# Substitutions in a minibinder for a peptidyl-prolyl isomerase

The target is a peptidyl-prolyl cis-trans isomerase from Pseudomonadota.

Target sequence: MKSLIAVLATATIASTAFAANAIDKLPSGVVVEHIKQGTGAQPTANDVVRVSYRGTLANGTEFDSSDKHGGPAEFPLGRVIPCWTQGLQKMKVGGKAKLTCPAATAYGDRGVGPIPPNSDLTFEVELIGIGK

Starting binder: SEELLLRKIALLKEEAASIRERQRAEGAEAFGEEAMTEEQLDHLEKMLKGAEEGAREGNPAAEKYLYSVVHANFKFNRQARKILEEQ

Predicted structure:
């Protein structure tokens, strides 16, 4: 065989391992799945965050989004549902994450507005900035 | 207290109605970043009604829901922020 040199280059399988999204599972049951890692500052519980977001019920029905309110909104982390207070502190500015909120970290066993009783919520959140 | 929460909601409903009336009279462009479309105002009023219903039912989540409504909708409105922070 004239091309024996090619035999020594067998098994050059470049394993392109696709990294799964990083996931933070919090003791409260909140799950933060990082879709895009931010490179900026990380908020604390005393910060105001500027976010774009879309909230959905377990069946996929959207109950709220920042687009319905004319664009990004600012929220004091001390005044939001525990899911957001805990979950956004796992993010950095420029990041995008999917937050899974057990009902106990959201609006609980009683419904409010568009949120039925005992609703687990999902939010897609982009952390745009930290205010004062 | 439920009474304070219901008072805040009533004042926020009045602020939404005032914004709608003033924008119809003066045009939304006069309001800059505080401007709200008719559809946004309709949605806001529905959300405030939901917060009121939760408050009247003693839902402990009603206040946090109201805060989210105000920060999402009245984000540049000083009067709404003042109402929300009332002790």
């Amino acid at each position: 065989m004239k091309s024996l040199i090619a035999v020594l280059a067998t098994a050059t399988i470049a394993s392109t391992a696709f990294a799964a999204n990083a996931i933070d599972k919090l003791p409260s049951g909140v799950v933060v799945e990082h879709i895009k890692q931010g490179t900026g500052a990380q908020p604390t519980a005393n910060d105001v965050v500027r976010v774009s977001y879309r909230g959905t019920l377990a069946n996929g029905t959207e109950f709220d989004s920042s687009d319905k309110h004319g664009g990004p909104a600012e929220f004091p982390l001390g005044r939001v549902i525990p899911c957001w207070t805990q979950g956004l502190q796992k993010m950095k500015v420029g990041g995008k994450a999917k937050l899974t909120c057990p009902a106990a970290t959201a609006y609980g066993d009683r419904g409010v507005g568009p949120i039925p009783p005992n609703s687990d919520l999902t939010f897609e959140v982009e952390l745009i900035g930290i205010g004062k | 207290s439920e009474e304070l929460l219901l008072r805040k909601i009533a004042l926020l409903k009045e602020e939404a109605a005032s914004i709608r009336e003033r924008q119809r009279a003066e045009g939304a462009e006069a309001f800059g970043e505080e401007a709200m479309t008719e559809e946004q105002l309709d949605h806001l009023e529905k959300m405030l009604k939901g917060a009121e219903e939760g408050a009247r039912e003693g839902n402990p989540a009603a206040e946090k829901y109201l805060y989210s409504v105000v920060h999402a909708n009245f984000k540049f409105n000083r009067q709404a922020r003042k109402i929300l922070e009332e002790q």

All structures and binding effects described here are computed, not measured.

## Round 1: Y65F/A72E

Problem: What does Y65F/A72E do in the binder's third helix?

Solution: Predicted affinity falls sharply. Binder Y65 lay against target Y107, V112, G113 and P114, and A72 against target H69 and F75, but the variant cannot be docked reliably. Burying a charged glutamate may be costly, though the pair cannot be separated here. The start remains the working design.

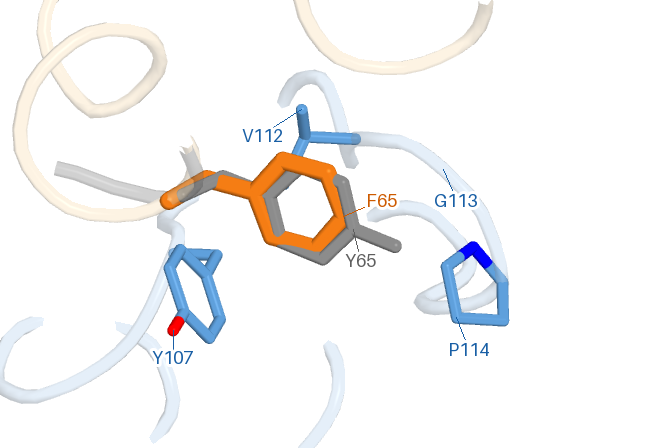
Y65F near target Y107, V112, G113 and P114, with the old side chain gray, the new orange and the target blue. In every panel, a dashed line is a polar contact in that particular model; a bond that most other predictions lack is treated as absent in the text.

## Round 2: N59D

Problem: How does N59D fare in the loop before binder helix 3?

Solution: It brings a predicted loss and is dropped. Aspartate still touches target R110 but loses the hydrogen bond to target G111's backbone, probably because it lacks asparagine's donor group.

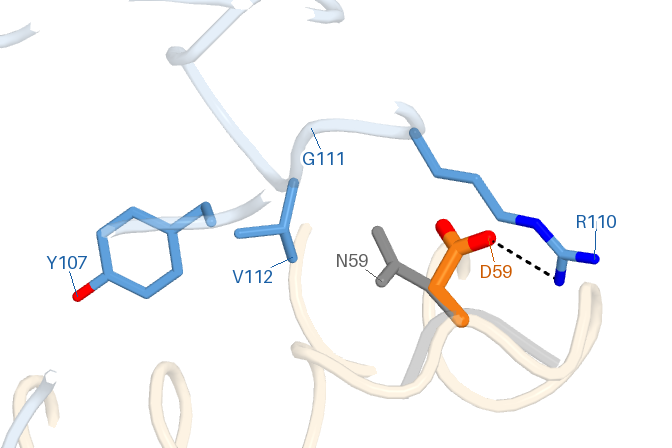
N59D beside target Y107, R110, G111 and V112.

## Round 3: G50T

Problem: What follows from G50T in binder helix 2?

Solution: The modelled interface deteriorates, so glycine stays. Both residues only graze target V112 and G113, but binder Y65 loses contact with G113. The branched side chain may crowd this loop.

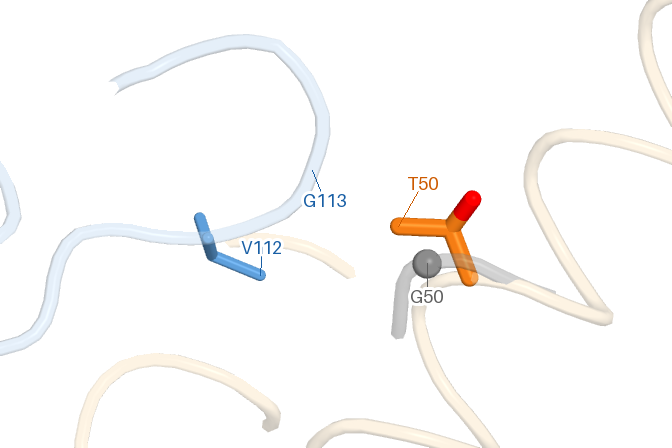
G50T beside target V112 and G113.

## Round 4: H71Y

Problem: What does H71Y change in binder helix 3?

Solution: Predicted affinity rises, and H71Y enters the working design. Both rings rest against target F75 and P76; the larger tyrosine plausibly covers this nonpolar patch better.

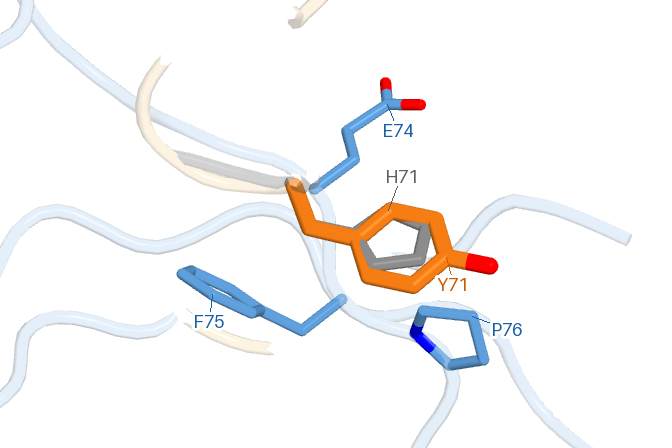
H71Y beside target E74, F75 and P76.

## Round 5: K13R

Problem: Does K13R in binder helix 1 matter?

Solution: Predicted affinity is essentially unchanged, and lysine stays. Both residues are positive, and neither makes lasting contact with the target.

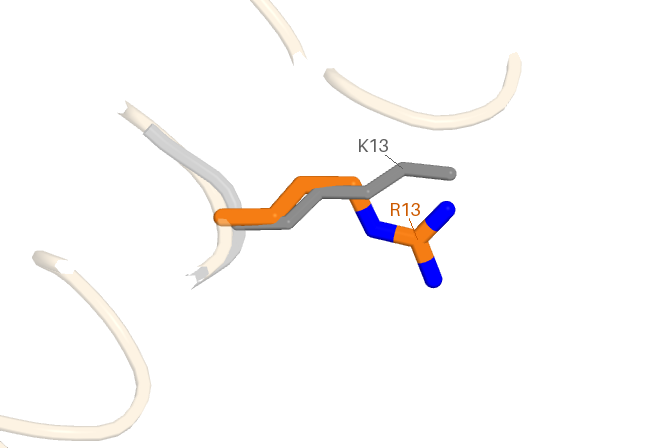
K13R, with no target residue near enough to show.

## Round 6: R81K

Problem: What about R81K in binder helix 4?

Solution: There is no clear predicted gain or loss, so arginine remains. The swap preserves charge, and neither side chain engages the target consistently.

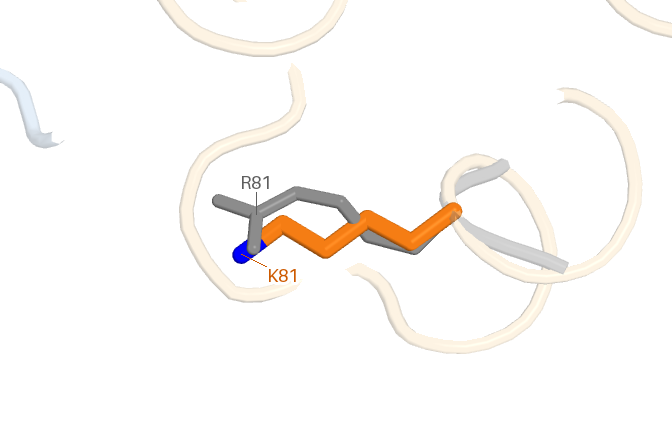
R81K, with no target residue within drawing range.

## Round 7: Y71F

Problem: What happens when Y71F removes the hydroxyl from this binder ring?

Solution: The variant is predicted to bind about as tightly, and tyrosine is retained. Phenylalanine still covers target F75 and P76 and also touches R79, suggesting that the ring matters more than the hydroxyl.

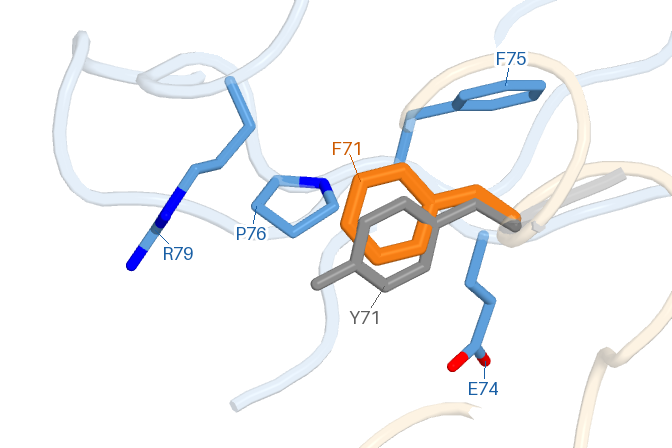
Y71F beside target E74, F75, P76 and R79.

## Round 8: K64Q

Problem: How does K64Q affect binder helix 3?

Solution: The design is less likely to bind, by the model, so lysine stays. Lysine hydrogen-bonds to target V80's backbone. Glutamine keeps that bond, adds one to target R79's backbone and touches V80 and I81, while binder K75 loses target A73. The new contacts do not explain the result; the missing positive charge might.

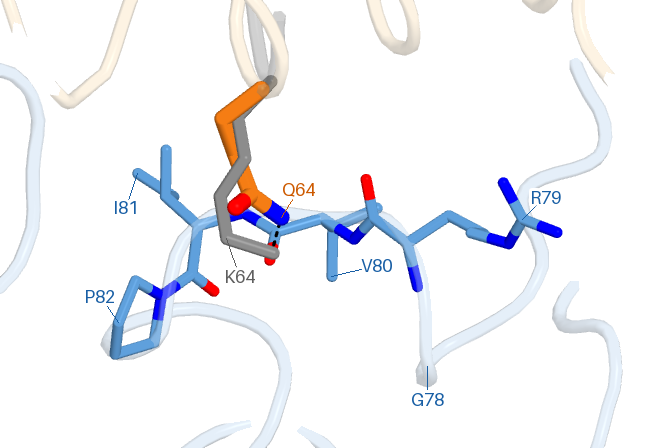
K64Q beside target R79, V80 and I81.

## Round 9: N73S

Problem: What comes of N73S, late in binder helix 3?

Solution: This is a predicted gain, and N73S joins the working design. Asparagine pressed against target H69 and hydrogen-bonded to it, whereas serine only brushes it. Contacts alone do not explain the gain, though a smaller polar residue may fit more easily.

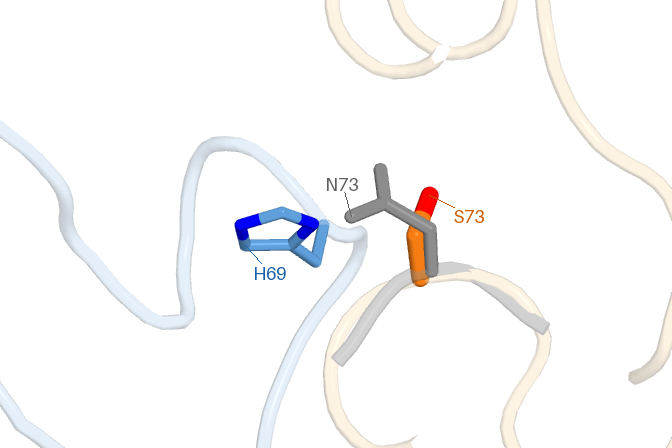
N73S beside target H69.

## Round 10: Y65F/S73R

Problem: How does Y65F/S73R fare in binder helix 3?

Solution: The variant is predicted to bind more weakly and is set aside. F65 keeps tyrosine's target partners, Y107, V112, G113 and P114. R73 forms a salt bridge with target D64 and leans on H69, but binder H43 loses target K68, and binder M47 trades target H69 for P114. Arginine's bulk may displace these neighbours, although neither substitution is tested alone.

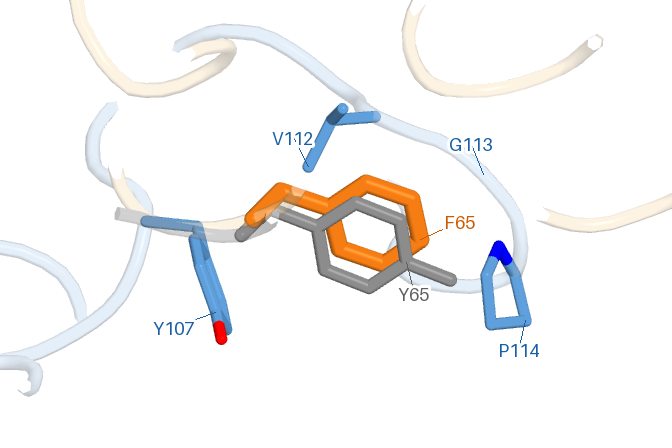
Y65F beside target Y107, V112, G113 and P114.

## Round 11: Y71E

Problem: What if Y71E puts an acid in place of this binder ring?

Solution: Predicted affinity falls, and tyrosine stays. Glutamate still reaches target F75 and P76, but a carboxylate probably suits them poorly. Hydrogen bonds from binder Y67 to target R79 and from binder K75 to target G71's backbone also disappear.

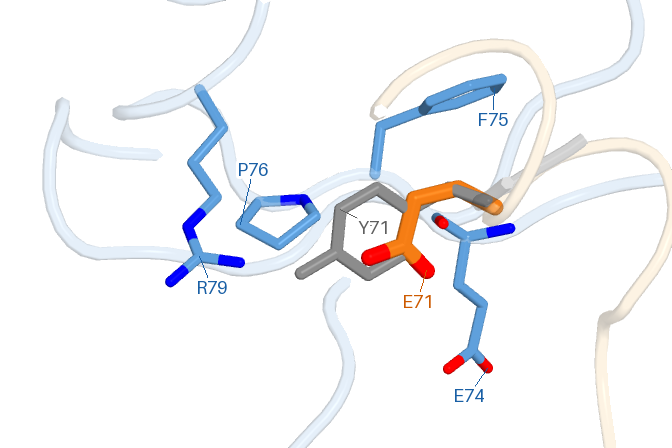
Y71E beside target F75, P76 and R79.

## Round 12: Y65V/F76L

Problem: What does Y65V/F76L do to binder helix 3 and the following loop?

Solution: A large predicted loss rules out the pair. V65 keeps target Y107 and V112 but misses G113 and P114, while L76 loses phenylalanine's contact with target E74. Binder K75 also loses its bond to target G71. Either smaller side chain could leave surface uncovered.

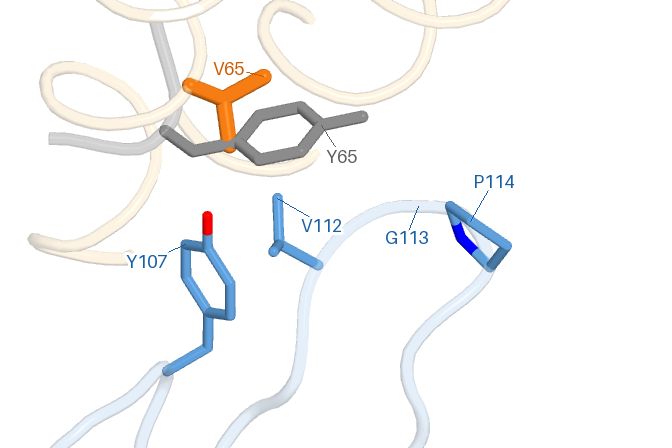
Y65V beside target Y107, V112, G113 and P114.

## Round 13: N59Q

Problem: What is the effect of lengthening a binder loop side chain with N59Q?

Solution: The modelled interface holds steady, and asparagine remains. Glutamine still touches target R110 and hydrogen-bonds to its backbone instead of G111's, while binder G58 loses its bond to R110. Together with round 2, this suggests that an amide of either length serves.

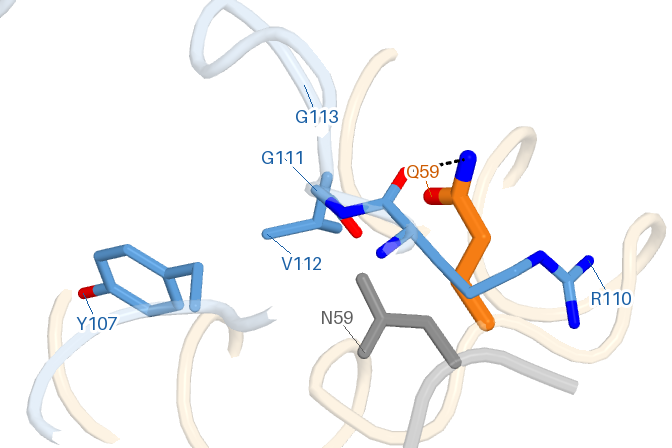
N59Q beside target R110 and G111.

## Round 14: A61G

Problem: How does A61G fare early in binder helix 3?

Solution: Predicted affinity hardly moves, so alanine stays. Its methyl group meets target Y107, while glycine only skims Y107 and V112. Binder K64 gains contact with target V80, and binder G58 loses its bond to target R110. The methyl appears dispensable.

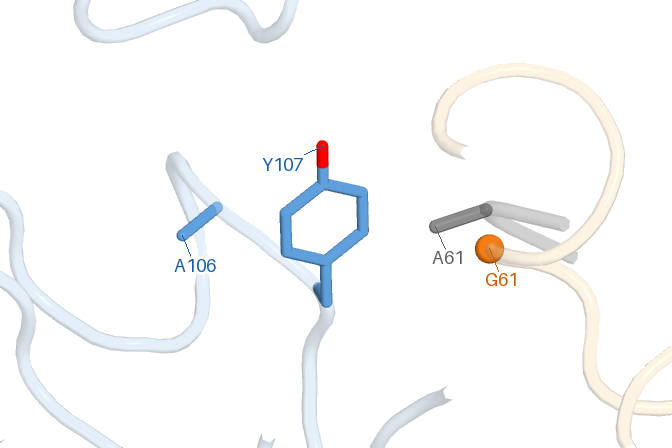
A61G beside target A106 and Y107.

## Round 15: A51V

Problem: What does A51V do in binder helix 2?

Solution: The modelled interface deteriorates severely, and valine is discarded. Alanine's faint contact with target V112 vanishes, and binder Y65 loses target G113. These shifts hardly explain so large an effect; branched valine may disturb the packing of the binder's own helices.

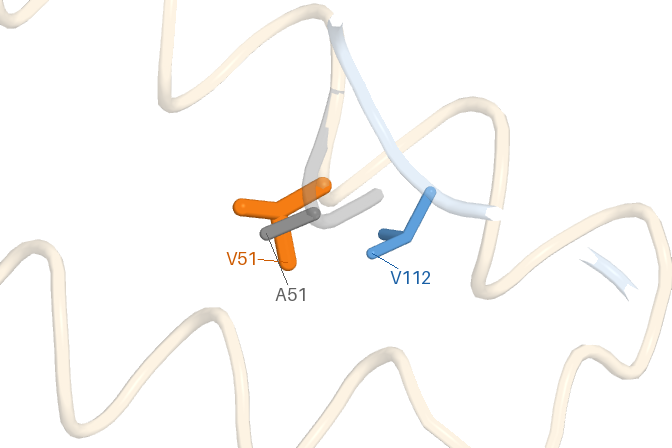
A51V beside target V112.

## Round 16: E57R/Y67N

Problem: What happens with E57R/Y67N, in binder helices 2 and 3?

Solution: The variant is predicted to bind more tightly and becomes the working design. R57 keeps glutamate's backbone hydrogen bond to target R110. N67, like tyrosine, touches and hydrogen-bonds to target R79, and it adds a bond to that residue's backbone.

Binder G50 and N59 gain hydrogen bonds to the backbones of target G113 and Y107, respectively, although binder Y65 loses G113 and binder E85 loses a salt bridge with target R79. The added bonds may help, but neither substitution can take sole credit.

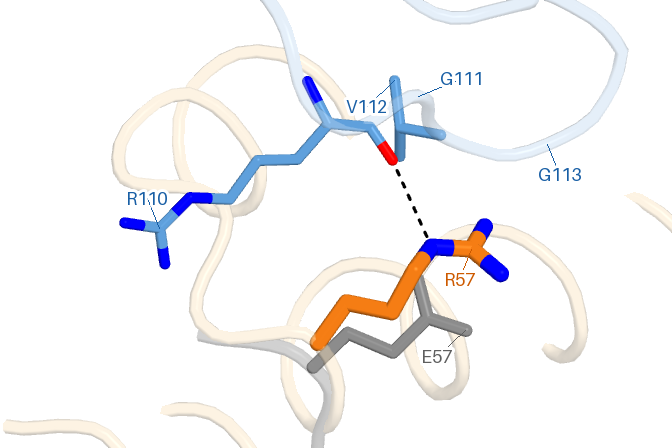
E57R beside target R110, G111, V112 and G113.

## Round 17: R57V

Problem: What does R57V change in binder helix 2?

Solution: Predicted affinity stays level, and arginine is kept. The hydrogen bond to target R110 survives, since it uses the binder's backbone. A positive charge seems unnecessary here.

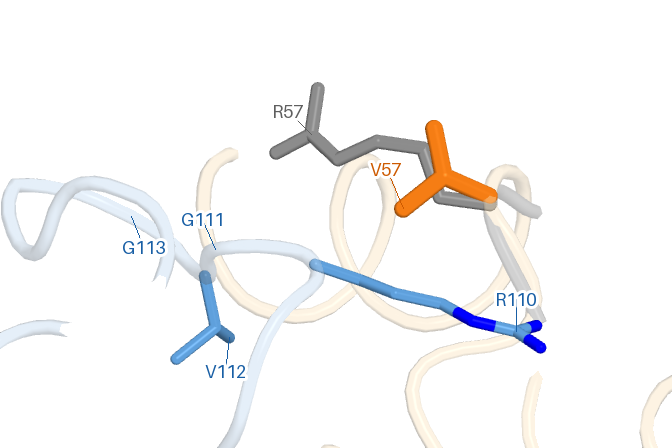
R57V beside target R110, G111, V112 and G113.

## Round 18: N67W

Problem: How does N67W fare in binder helix 3?

Solution: The model makes binding less likely, so asparagine stays. Tryptophan lies against target R79 but forms neither of asparagine's hydrogen bonds. Binder Y71 also loses its bond to R79, and binder K75 its bond to target H69's backbone. A compact amide seems to suit this site better than a bulky ring.

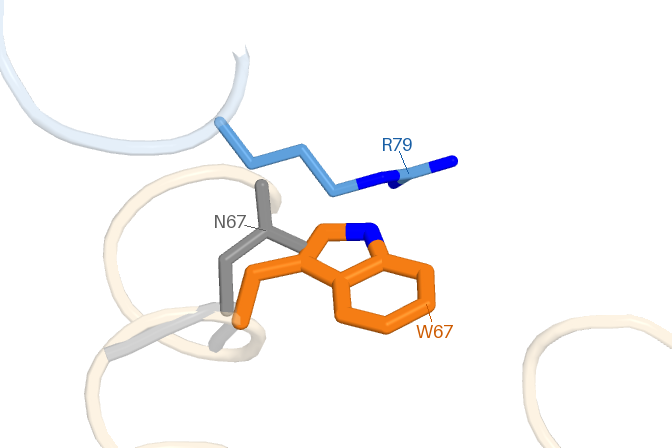
N67W beside target R79.

## Round 19: A72L

Problem: What follows from A72L in binder helix 3?

Solution: The result is a predicted loss, and alanine remains. Leucine adds target Y53 to alanine's partners, H69 and F75. However, binder H43, K64 and K75 lose their respective contacts with target K68, I81 and G71, suggesting that the extra bulk shifts the binder.

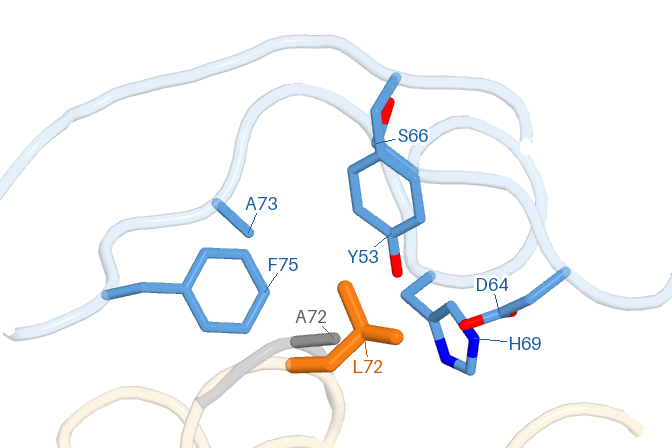
A72L beside target Y53, H69 and F75.

## The final design

The best design, from round 16, carries E57R/Y67N/H71Y/N73S. It is predicted to bind much more tightly than the start, with a confidently modelled interface.

Final binder: SEELLLRKIALLKEEAASIRERQRAEGAEAFGEEAMTEEQLDHLEKMLKGAEEGARRGNPAAEKYLNSVVYASFKFNRQARKILEEQ

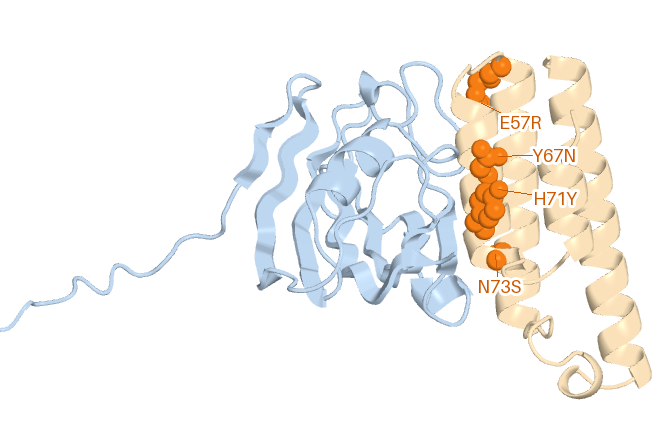
The final complex, with the target pale blue, the binder pale orange and side chains that differ from the start as orange spheres.

## What this target wants

The predictions favor an interface centred on binder helix 3, with a tyrosine or phenylalanine ring at binder 71 over target F75 and P76. Binder Y65 covers target Y107, V112 and P114 and seems worth keeping, although it is never changed alone.

Among polar binder positions, they favor an amide at 59 for the backbone around target R110, lysine at 64 beside target V80, asparagine at 67 against target R79, and serine at 73, which hydrogen-bonds to target H69 in the final model. Binder H43, M47 and K75, all untested, hold the target's D64 and K68–P72 region.

Small residues are favored at binder 50, 51 and 72, while 13, 57, 61 and 81 tolerate the swaps tried. The predictions argue against acids at binder 59 and 71, branched side chains at 50 and 51, tryptophan at 67 and leucine at 72, where a new contact comes at the expense of neighbouring ones.